# Nanobody mutations at the surface of NPr

The target was the phosphocarrier protein NPr from Planctomyces sp. SH-PL14, or possibly one domain of it. The site combined a largely hydrophobic helical surface with neighbouring polar loop residues.

Target sequence: MSETMTLNRTVTVVNENGLHMIPCSLMVRLIKDFQGDVRLSNGQHEADCKSMFDLLQLAAAPGTTLSLTVTGEQAEIMAEQISRFFENGFKLES

Starting nanobody: QVQLVETGGGLVQPGGSLRLSCTASGFTIRDDWVTWYRQAPGKQRELVAVIGPDGDETNYTDSVRGRFTISRDNTKNMVYLQMNSLKPEDTAVYYCNVGDYDSWGQGTQVTVSS

In silico complex, binder last:
């Protein structure tokens, strides 16, 4: 039986335009096949990262620090991928 | 020239209905996320509704849930917002936006007044 984990991270929005429509759509695609739960919180609102609406509602500006929570099998790999996505300013590696 | 065009706004009494349309010239909006936003005078632009590429993932802000329906017709390259049971607080300019397009159209004015 695979181990289910819950991991918590802090991520920061570093790109000039913030968590706008393009980064949100890329994040949904990144997480699409993950068989677990991924949440982002700005302390006031919590977004289900599989939901485009929730991500857009966060409206995270540049410099915003968010709490990332990942629960599921292979949560560590998913959390690392999301952390890198934020660190790279929402640019996927080509 | 690439441009988003919103139509279907107008003046309507409380409880009335309107259907807004979103289309694009110069690019395709099918196969992408489409959103509706609205902005009342003196307020920040507010997310209203979202629809996924295949039309199977929709969501709404709480104040319009159950009254507004977002839909798409990919054969016509169009997205719609059906607005029922309209209230004065729905008065705003409504804009659509597309996931790969980072620009705004002129919007369409919706006014709900008795």
């Amino acid at each position: 039986m695979s181990e289910t984990m819950t991991l918590n991270r802090t991520v920061t929005v570093v790109n000039e335009n913030g968590l706008h429509m393009i980064p949100c759509s890329l994040m949904v695609r990144l997480i699409k096949d993950f068989q677990g739960d991924v949440r982002l919180s700005n302390g006031q609102h919590e977004a289900d990262c599989k939901s485009m609406f929730d991500l857009l509602q966060l409206a995270a500006a540049p410099g915003t620090t968010l709490s990332l929570t990942v629960t599921g099998e292979q949560a560590e790999i998913m959390a690392e991928q999301i952390s890198r996505f934020f660190e790279n300013g929402f640019k996927l590696e080509s | 020239q690439v441009q988003l065009v919103e139509t279907g706004g107008g003046l309507v009494q409380p409880g009335g209905s309107l259907r807004l349309s979103c289309t694009a010239s110069g690019f395709t909006i099918r196969d992408d996320w489409v959103t509706w936003y609205r902005q009342a005078p003196g307020k920040q632009r507010e997310l209203v509704a979202v629809i996924g590429p295949d039309g199977d993932e929709t969501n709404y802000t709480d104040s319009v849930r159950g009254r507004f329906t977002i839909s798409r017709d990919n054969t016509k390259n169009m997205v719609y917002l059906q607005m029922n049971s309209l209230k004065p607080e729905d008065t705003a300019v409504y804009y659509c936006n597309v996931g790969d397009y980072d620009s705004w159209g002129q919007g369409t004015q919706v006014t709900v007044s008795s």

Residues are numbered sequentially along each chain, without an antibody numbering scheme. All structures and binding changes were computed, and none was checked by experiment. Each candidate was built on and compared with the incumbent, the best design up to that point.

## 1. Positions 30 and 32

The first candidate changed R to S at position 30 and D to N at position 32, two CDR1 residues without steady target contact. Binding was predicted to stay about the same, and the incumbent remained. Neither replacement engaged the target, suggesting that these charges mattered little.

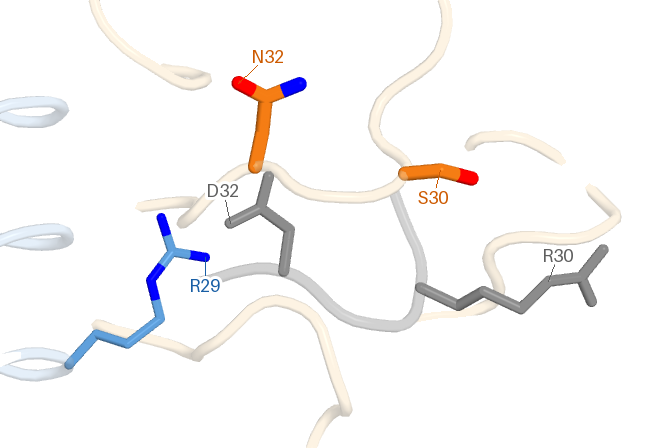
R to S at position 30 and D to N at position 32 near target R29, with old side chains gray, new ones orange and target residues blue. These views use one predicted model apiece and draw its polar contacts as dashes; the text goes by what most predictions agree on, which may be fewer bonds.

## 2. Positions 97 and 99

In CDR3, N to W at position 97 replaced a residue lying against target M21, while G to F at position 99 replaced one grazing target M21 and I22. The pair was predicted to weaken binding and was dropped. No reliable binding arrangement emerged, perhaps because the rings lacked room.

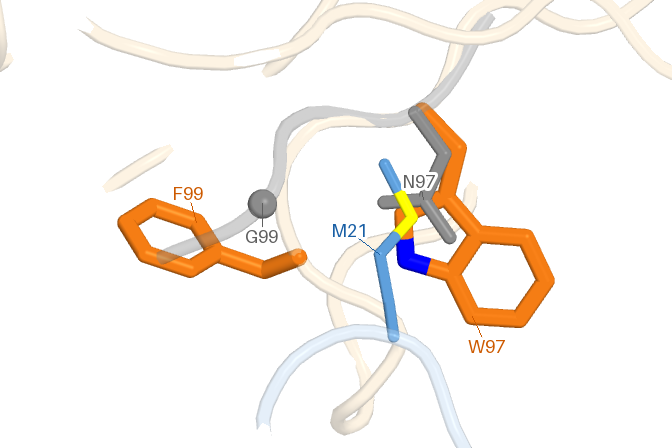
N to W at position 97 and G to F at position 99, overlaid on the earlier pose beside target M21.

## 3. Positions 35 and 50

T to F at position 35 and V to M at position 50 enlarged residues touching target M21 and F53, respectively. Predicted binding weakened sharply, so both were discarded. The model could not place the nanobody with confidence; either side chain may have crowded the interface.

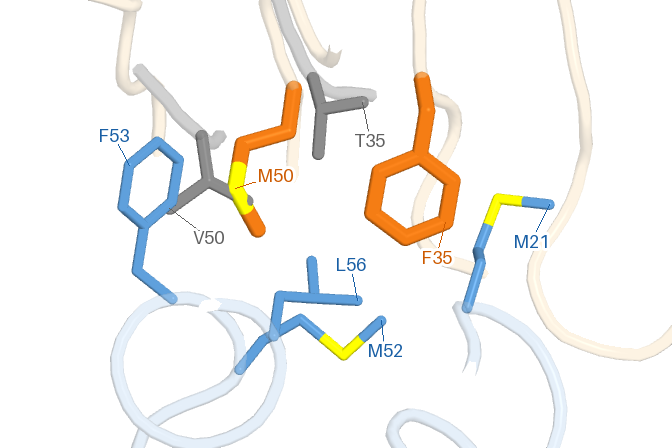
T to F at position 35 and V to M at position 50, with target M21, M52, F53 and L56.

## 4. Positions 50 and 59

Two CDR2 residues resting on target F53 were mutated: V to N at position 50 and N to Y at position 59. This candidate was predicted to weaken binding greatly and was rejected. Its placement was uncertain, and the two effects could not be separated.

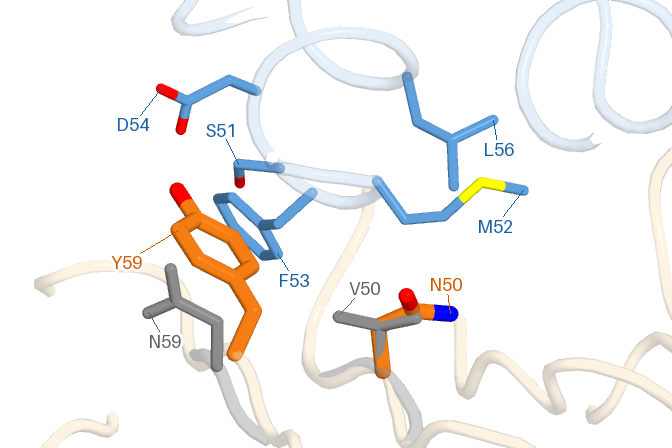
V to N at position 50 and N to Y at position 59, overlaid on the earlier pose near target M52, F53 and L56.

## 5. Position 59

N to Y at position 59 was next tested alone, again altering a contact with target F53. It too was rejected, being predicted to weaken binding severely, with no dependable pose. Aromatic rings often pack well together, but this position probably could not accommodate one.

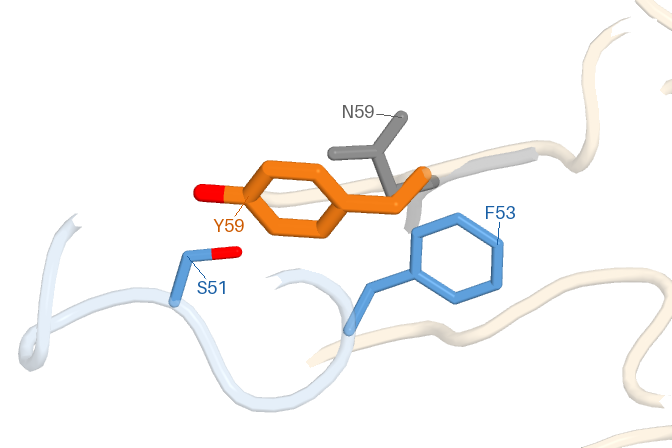
N to Y at position 59, with target S51 and F53.

## 6. Positions 33 and 99

W to I at position 33 removed a ring lying on target M52, and G to M at position 99 added a side chain beside target M21 and I22. Much weaker binding was predicted, leaving the incumbent in place. The pose was unresolved, possibly through lost ring packing, added bulk or both.

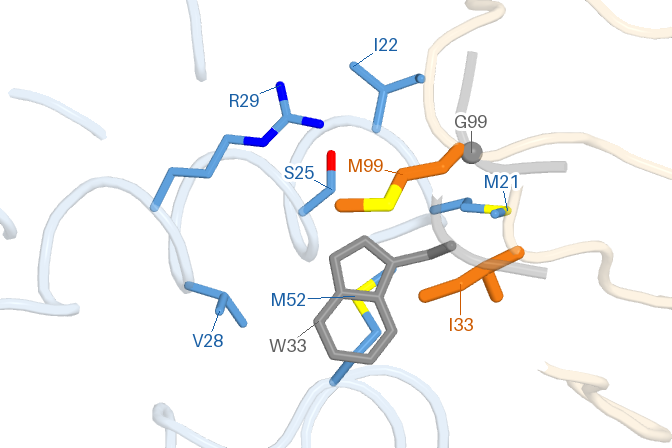
W to I at position 33 and G to M at position 99, with target M21, I22, S25 and M52.

## 7. Positions 57 and 59

E to K at position 57 altered a residue without steady contact, while N to R at position 59 altered one touching target F53. Together they were predicted to weaken binding markedly and were abandoned. No convincing complex formed; arginine, like tyrosine, may have been too large.

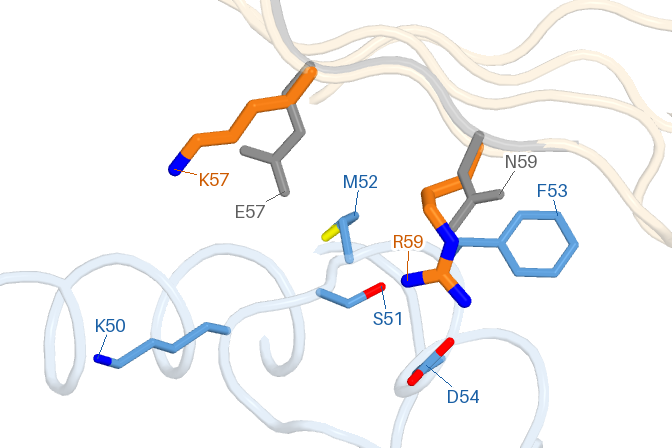
E to K at position 57 and N to R at position 59, overlaid on the earlier pose near target K50, F53 and D54.

## 8. Positions 101 and 102

Y to D at position 101 and D to L at position 102 changed two CDR3 residues that had no stable target contact. The pair was predicted to strengthen binding and became the incumbent. Binder D101 now met target H20, and binder L102 met target N17. Extending the interface onto these loop residues probably helped, although neither mutation was isolated.

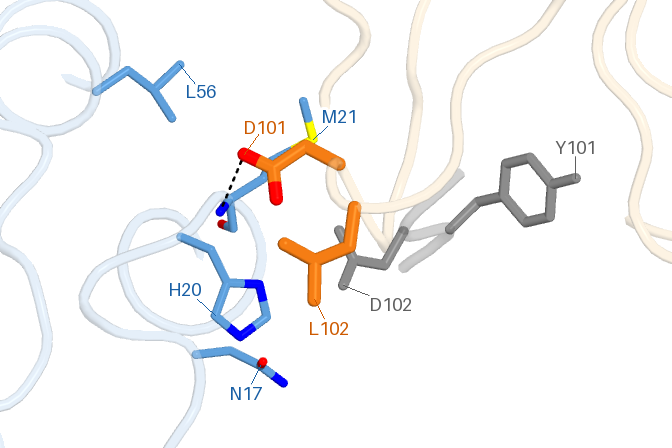
Y to D at position 101 and D to L at position 102, with the old binder overlaid on the new pose near target N17 and H20.

## 9. Positions 35 and 101

T to K at position 35 and D to L at position 101 replaced residues contacting target M21 and H20, respectively. A large predicted weakening of binding ruled them out. The pose became unreliable, plausibly because a charge faced methionine or because histidine lost a polar partner.

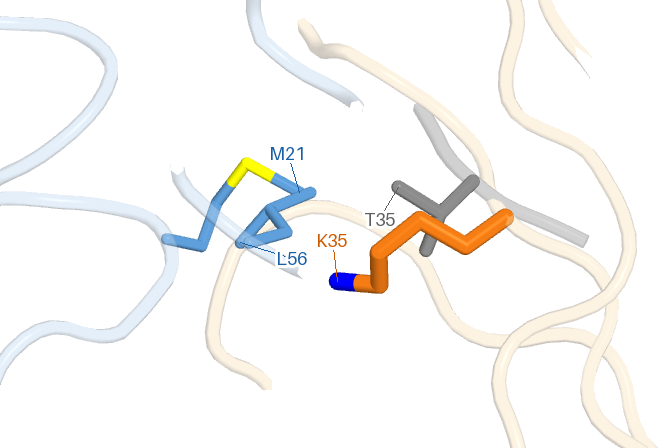
T to K at position 35, with target M21 and L56.

## 10. Position 35

T to V at position 35 exchanged a hydroxyl for a methyl group in a residue touching target M21. Predicted binding strengthened, and the mutation was kept. The contact persisted, so valine probably offered the methionine a more hydrophobic partner of similar size.

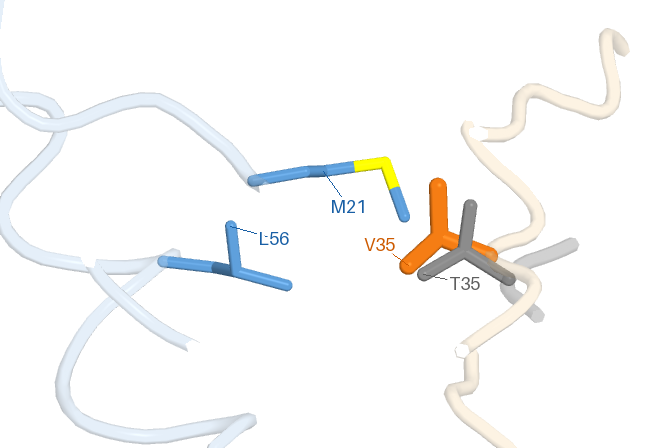
T to V at position 35, with target M21 and L56.

## 11. Positions 33 and 97

W to L at position 33 changed the contact with target M52, and N to M at position 97 changed a marginal one with target M21. The incumbent stood, as these mutations were predicted to weaken binding substantially. Without a trustworthy pose, the cause remained unclear.

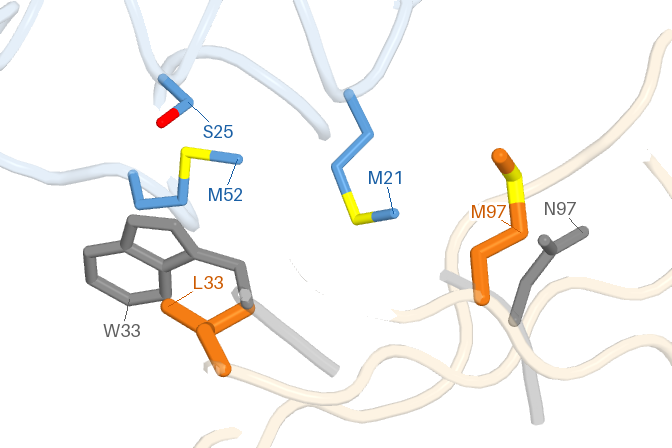
W to L at position 33 and N to M at position 97, with target M21, S25 and M52.

## 12. Positions 34 and 58

V to G at position 34 removed a side chain from a residue brushing target M21, while T to I at position 58 changed one without steady contact. The candidate was predicted to strengthen binding greatly and became the incumbent. Neither new residue held a target contact, but binder V35 now also reached target L56. A backbone adjustment may have contributed, though the contacts did not fully explain the gain.

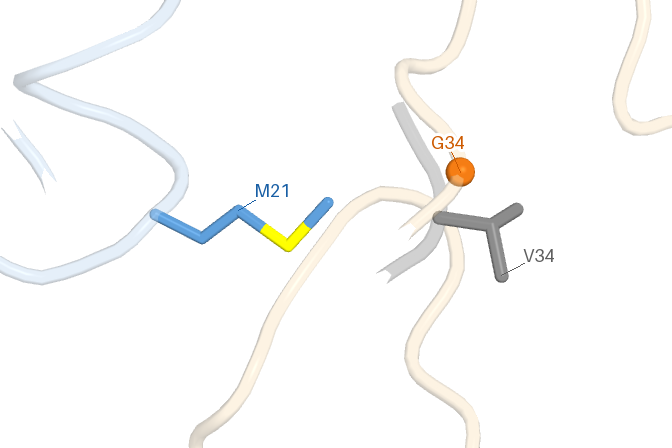
V to G at position 34, with target M21.

## 13. Position 33

W to L at position 33 was tested alone, replacing a ring that now lay across target S25 and M52. Binding was predicted to weaken steeply, so tryptophan stayed. Leucine touched target M21 and M52 but missed S25, and binder V35 lost target L56. The broad ring apparently supplied packing that a smaller aliphatic group could not.

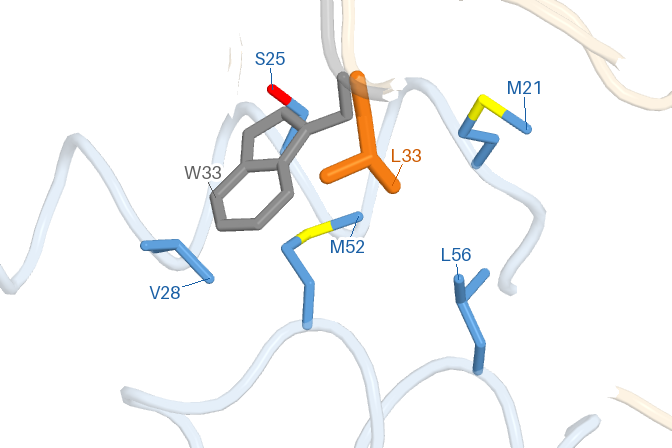
W to L at position 33, with target M21, S25, M52 and L56.

## 14. Positions 99 and 100

G to I at position 99 and D to L at position 100 replaced residues that respectively skimmed target M21 and I22 and rested on I22. The pair was predicted to weaken binding considerably and was set aside. Binder I99 packed against target I22, but binder L100 made no lasting contact, suggesting a displaced loop.

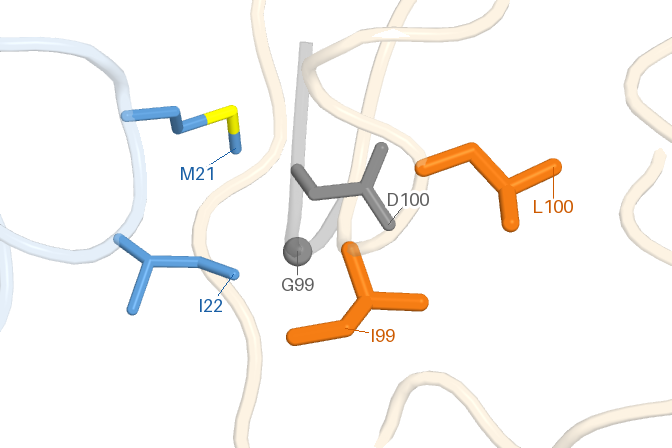
G to I at position 99 and D to L at position 100, with target M21 and I22.

## 15. Positions 99 and 102

G to V at position 99 changed the light contact with target M21 and I22, and L to T at position 102 shortened a residue now touching target N17 and H20. Far weaker predicted binding excluded this candidate. Binder V99 still only grazed the target and T102 disengaged, although N97 settled against target M21. Losing the loop contacts may have been costly, as may losing glycine's flexibility.

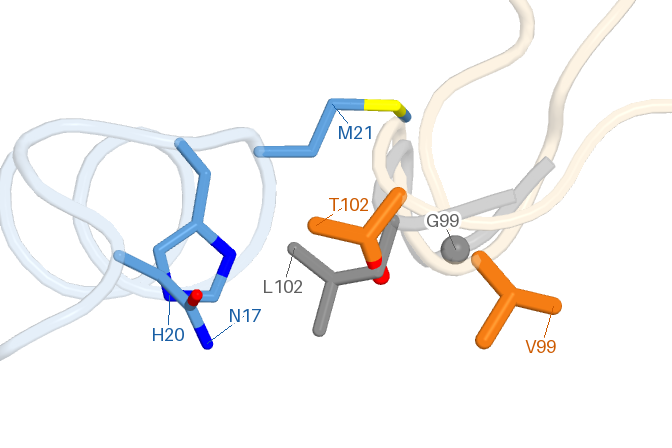
G to V at position 99 and L to T at position 102, with target N17, H20 and M21.

## 16. Position 102

L to I at position 102 reshaped the side chain against target N17 and H20. Predicted binding was essentially unchanged, and leucine was retained. Isoleucine kept both contacts. Binder D100 gained packing on target H20 and hydrogen bonds to it and the M21 backbone, while binder D101 lost H20, so the changes may have offset each other.

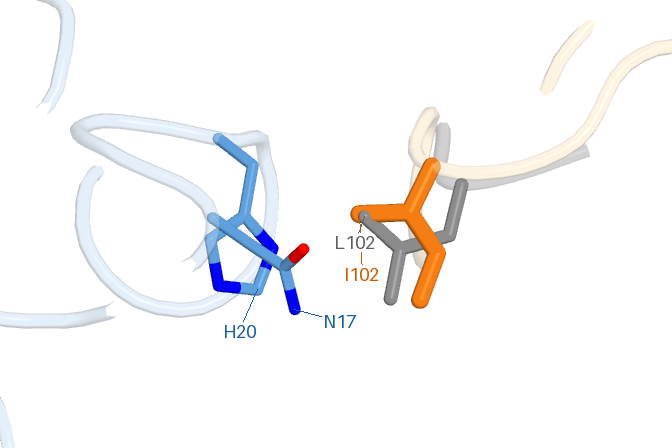
L to I at position 102, with target N17 and H20.

## The resulting design and the target's preferences

The best design was candidate 12, carrying G34, V35, I58, D101 and L102. It was predicted to bind far more strongly than the starting nanobody, with a confidently modelled interface.

Final nanobody: QVQLVETGGGLVQPGGSLRLSCTASGFTIRDDWGVWYRQAPGKQRELVAVIGPDGDEINYTDSVRGRFTISRDNTKNMVYLQMNSLKPEDTAVYYCNVGDDLSWGQGTQVTVSS

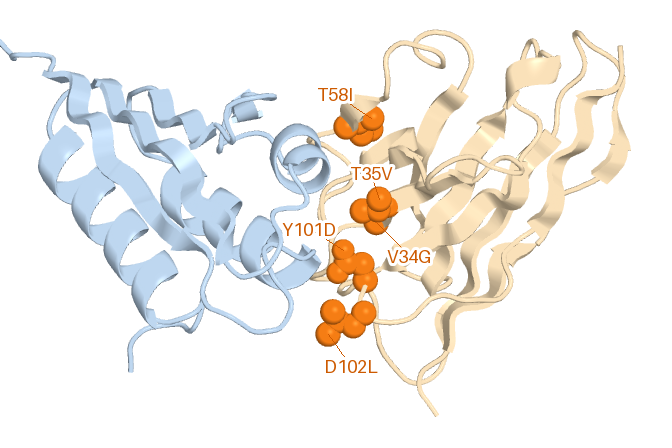
The final complex, with the target pale blue, the binder pale orange and side chains differing from the start as orange spheres.

On the helical surface, the predictions favored a broad ring at binder position 33, against target S25 and M52, and a small hydrophobic residue at 35, against target M21 and L56. Binder L47, V50, N59 and T61 surrounded target F53, with L47 also reaching L56. G34 and I58 were favored as a pair, without direct contacts.

In CDR3, the predictions favored retaining D100 against target I22, and D101 against target H20 and M21, where it hydrogen-bonded to the M21 backbone. Leucine or isoleucine at binder position 102 suited target N17 and H20.

The clearest changes to avoid were leucine at binder position 33 and tyrosine at 59. Bulkier residues at 35, 50, 97 and 99 were also disfavored, although these were tested only alongside other mutations.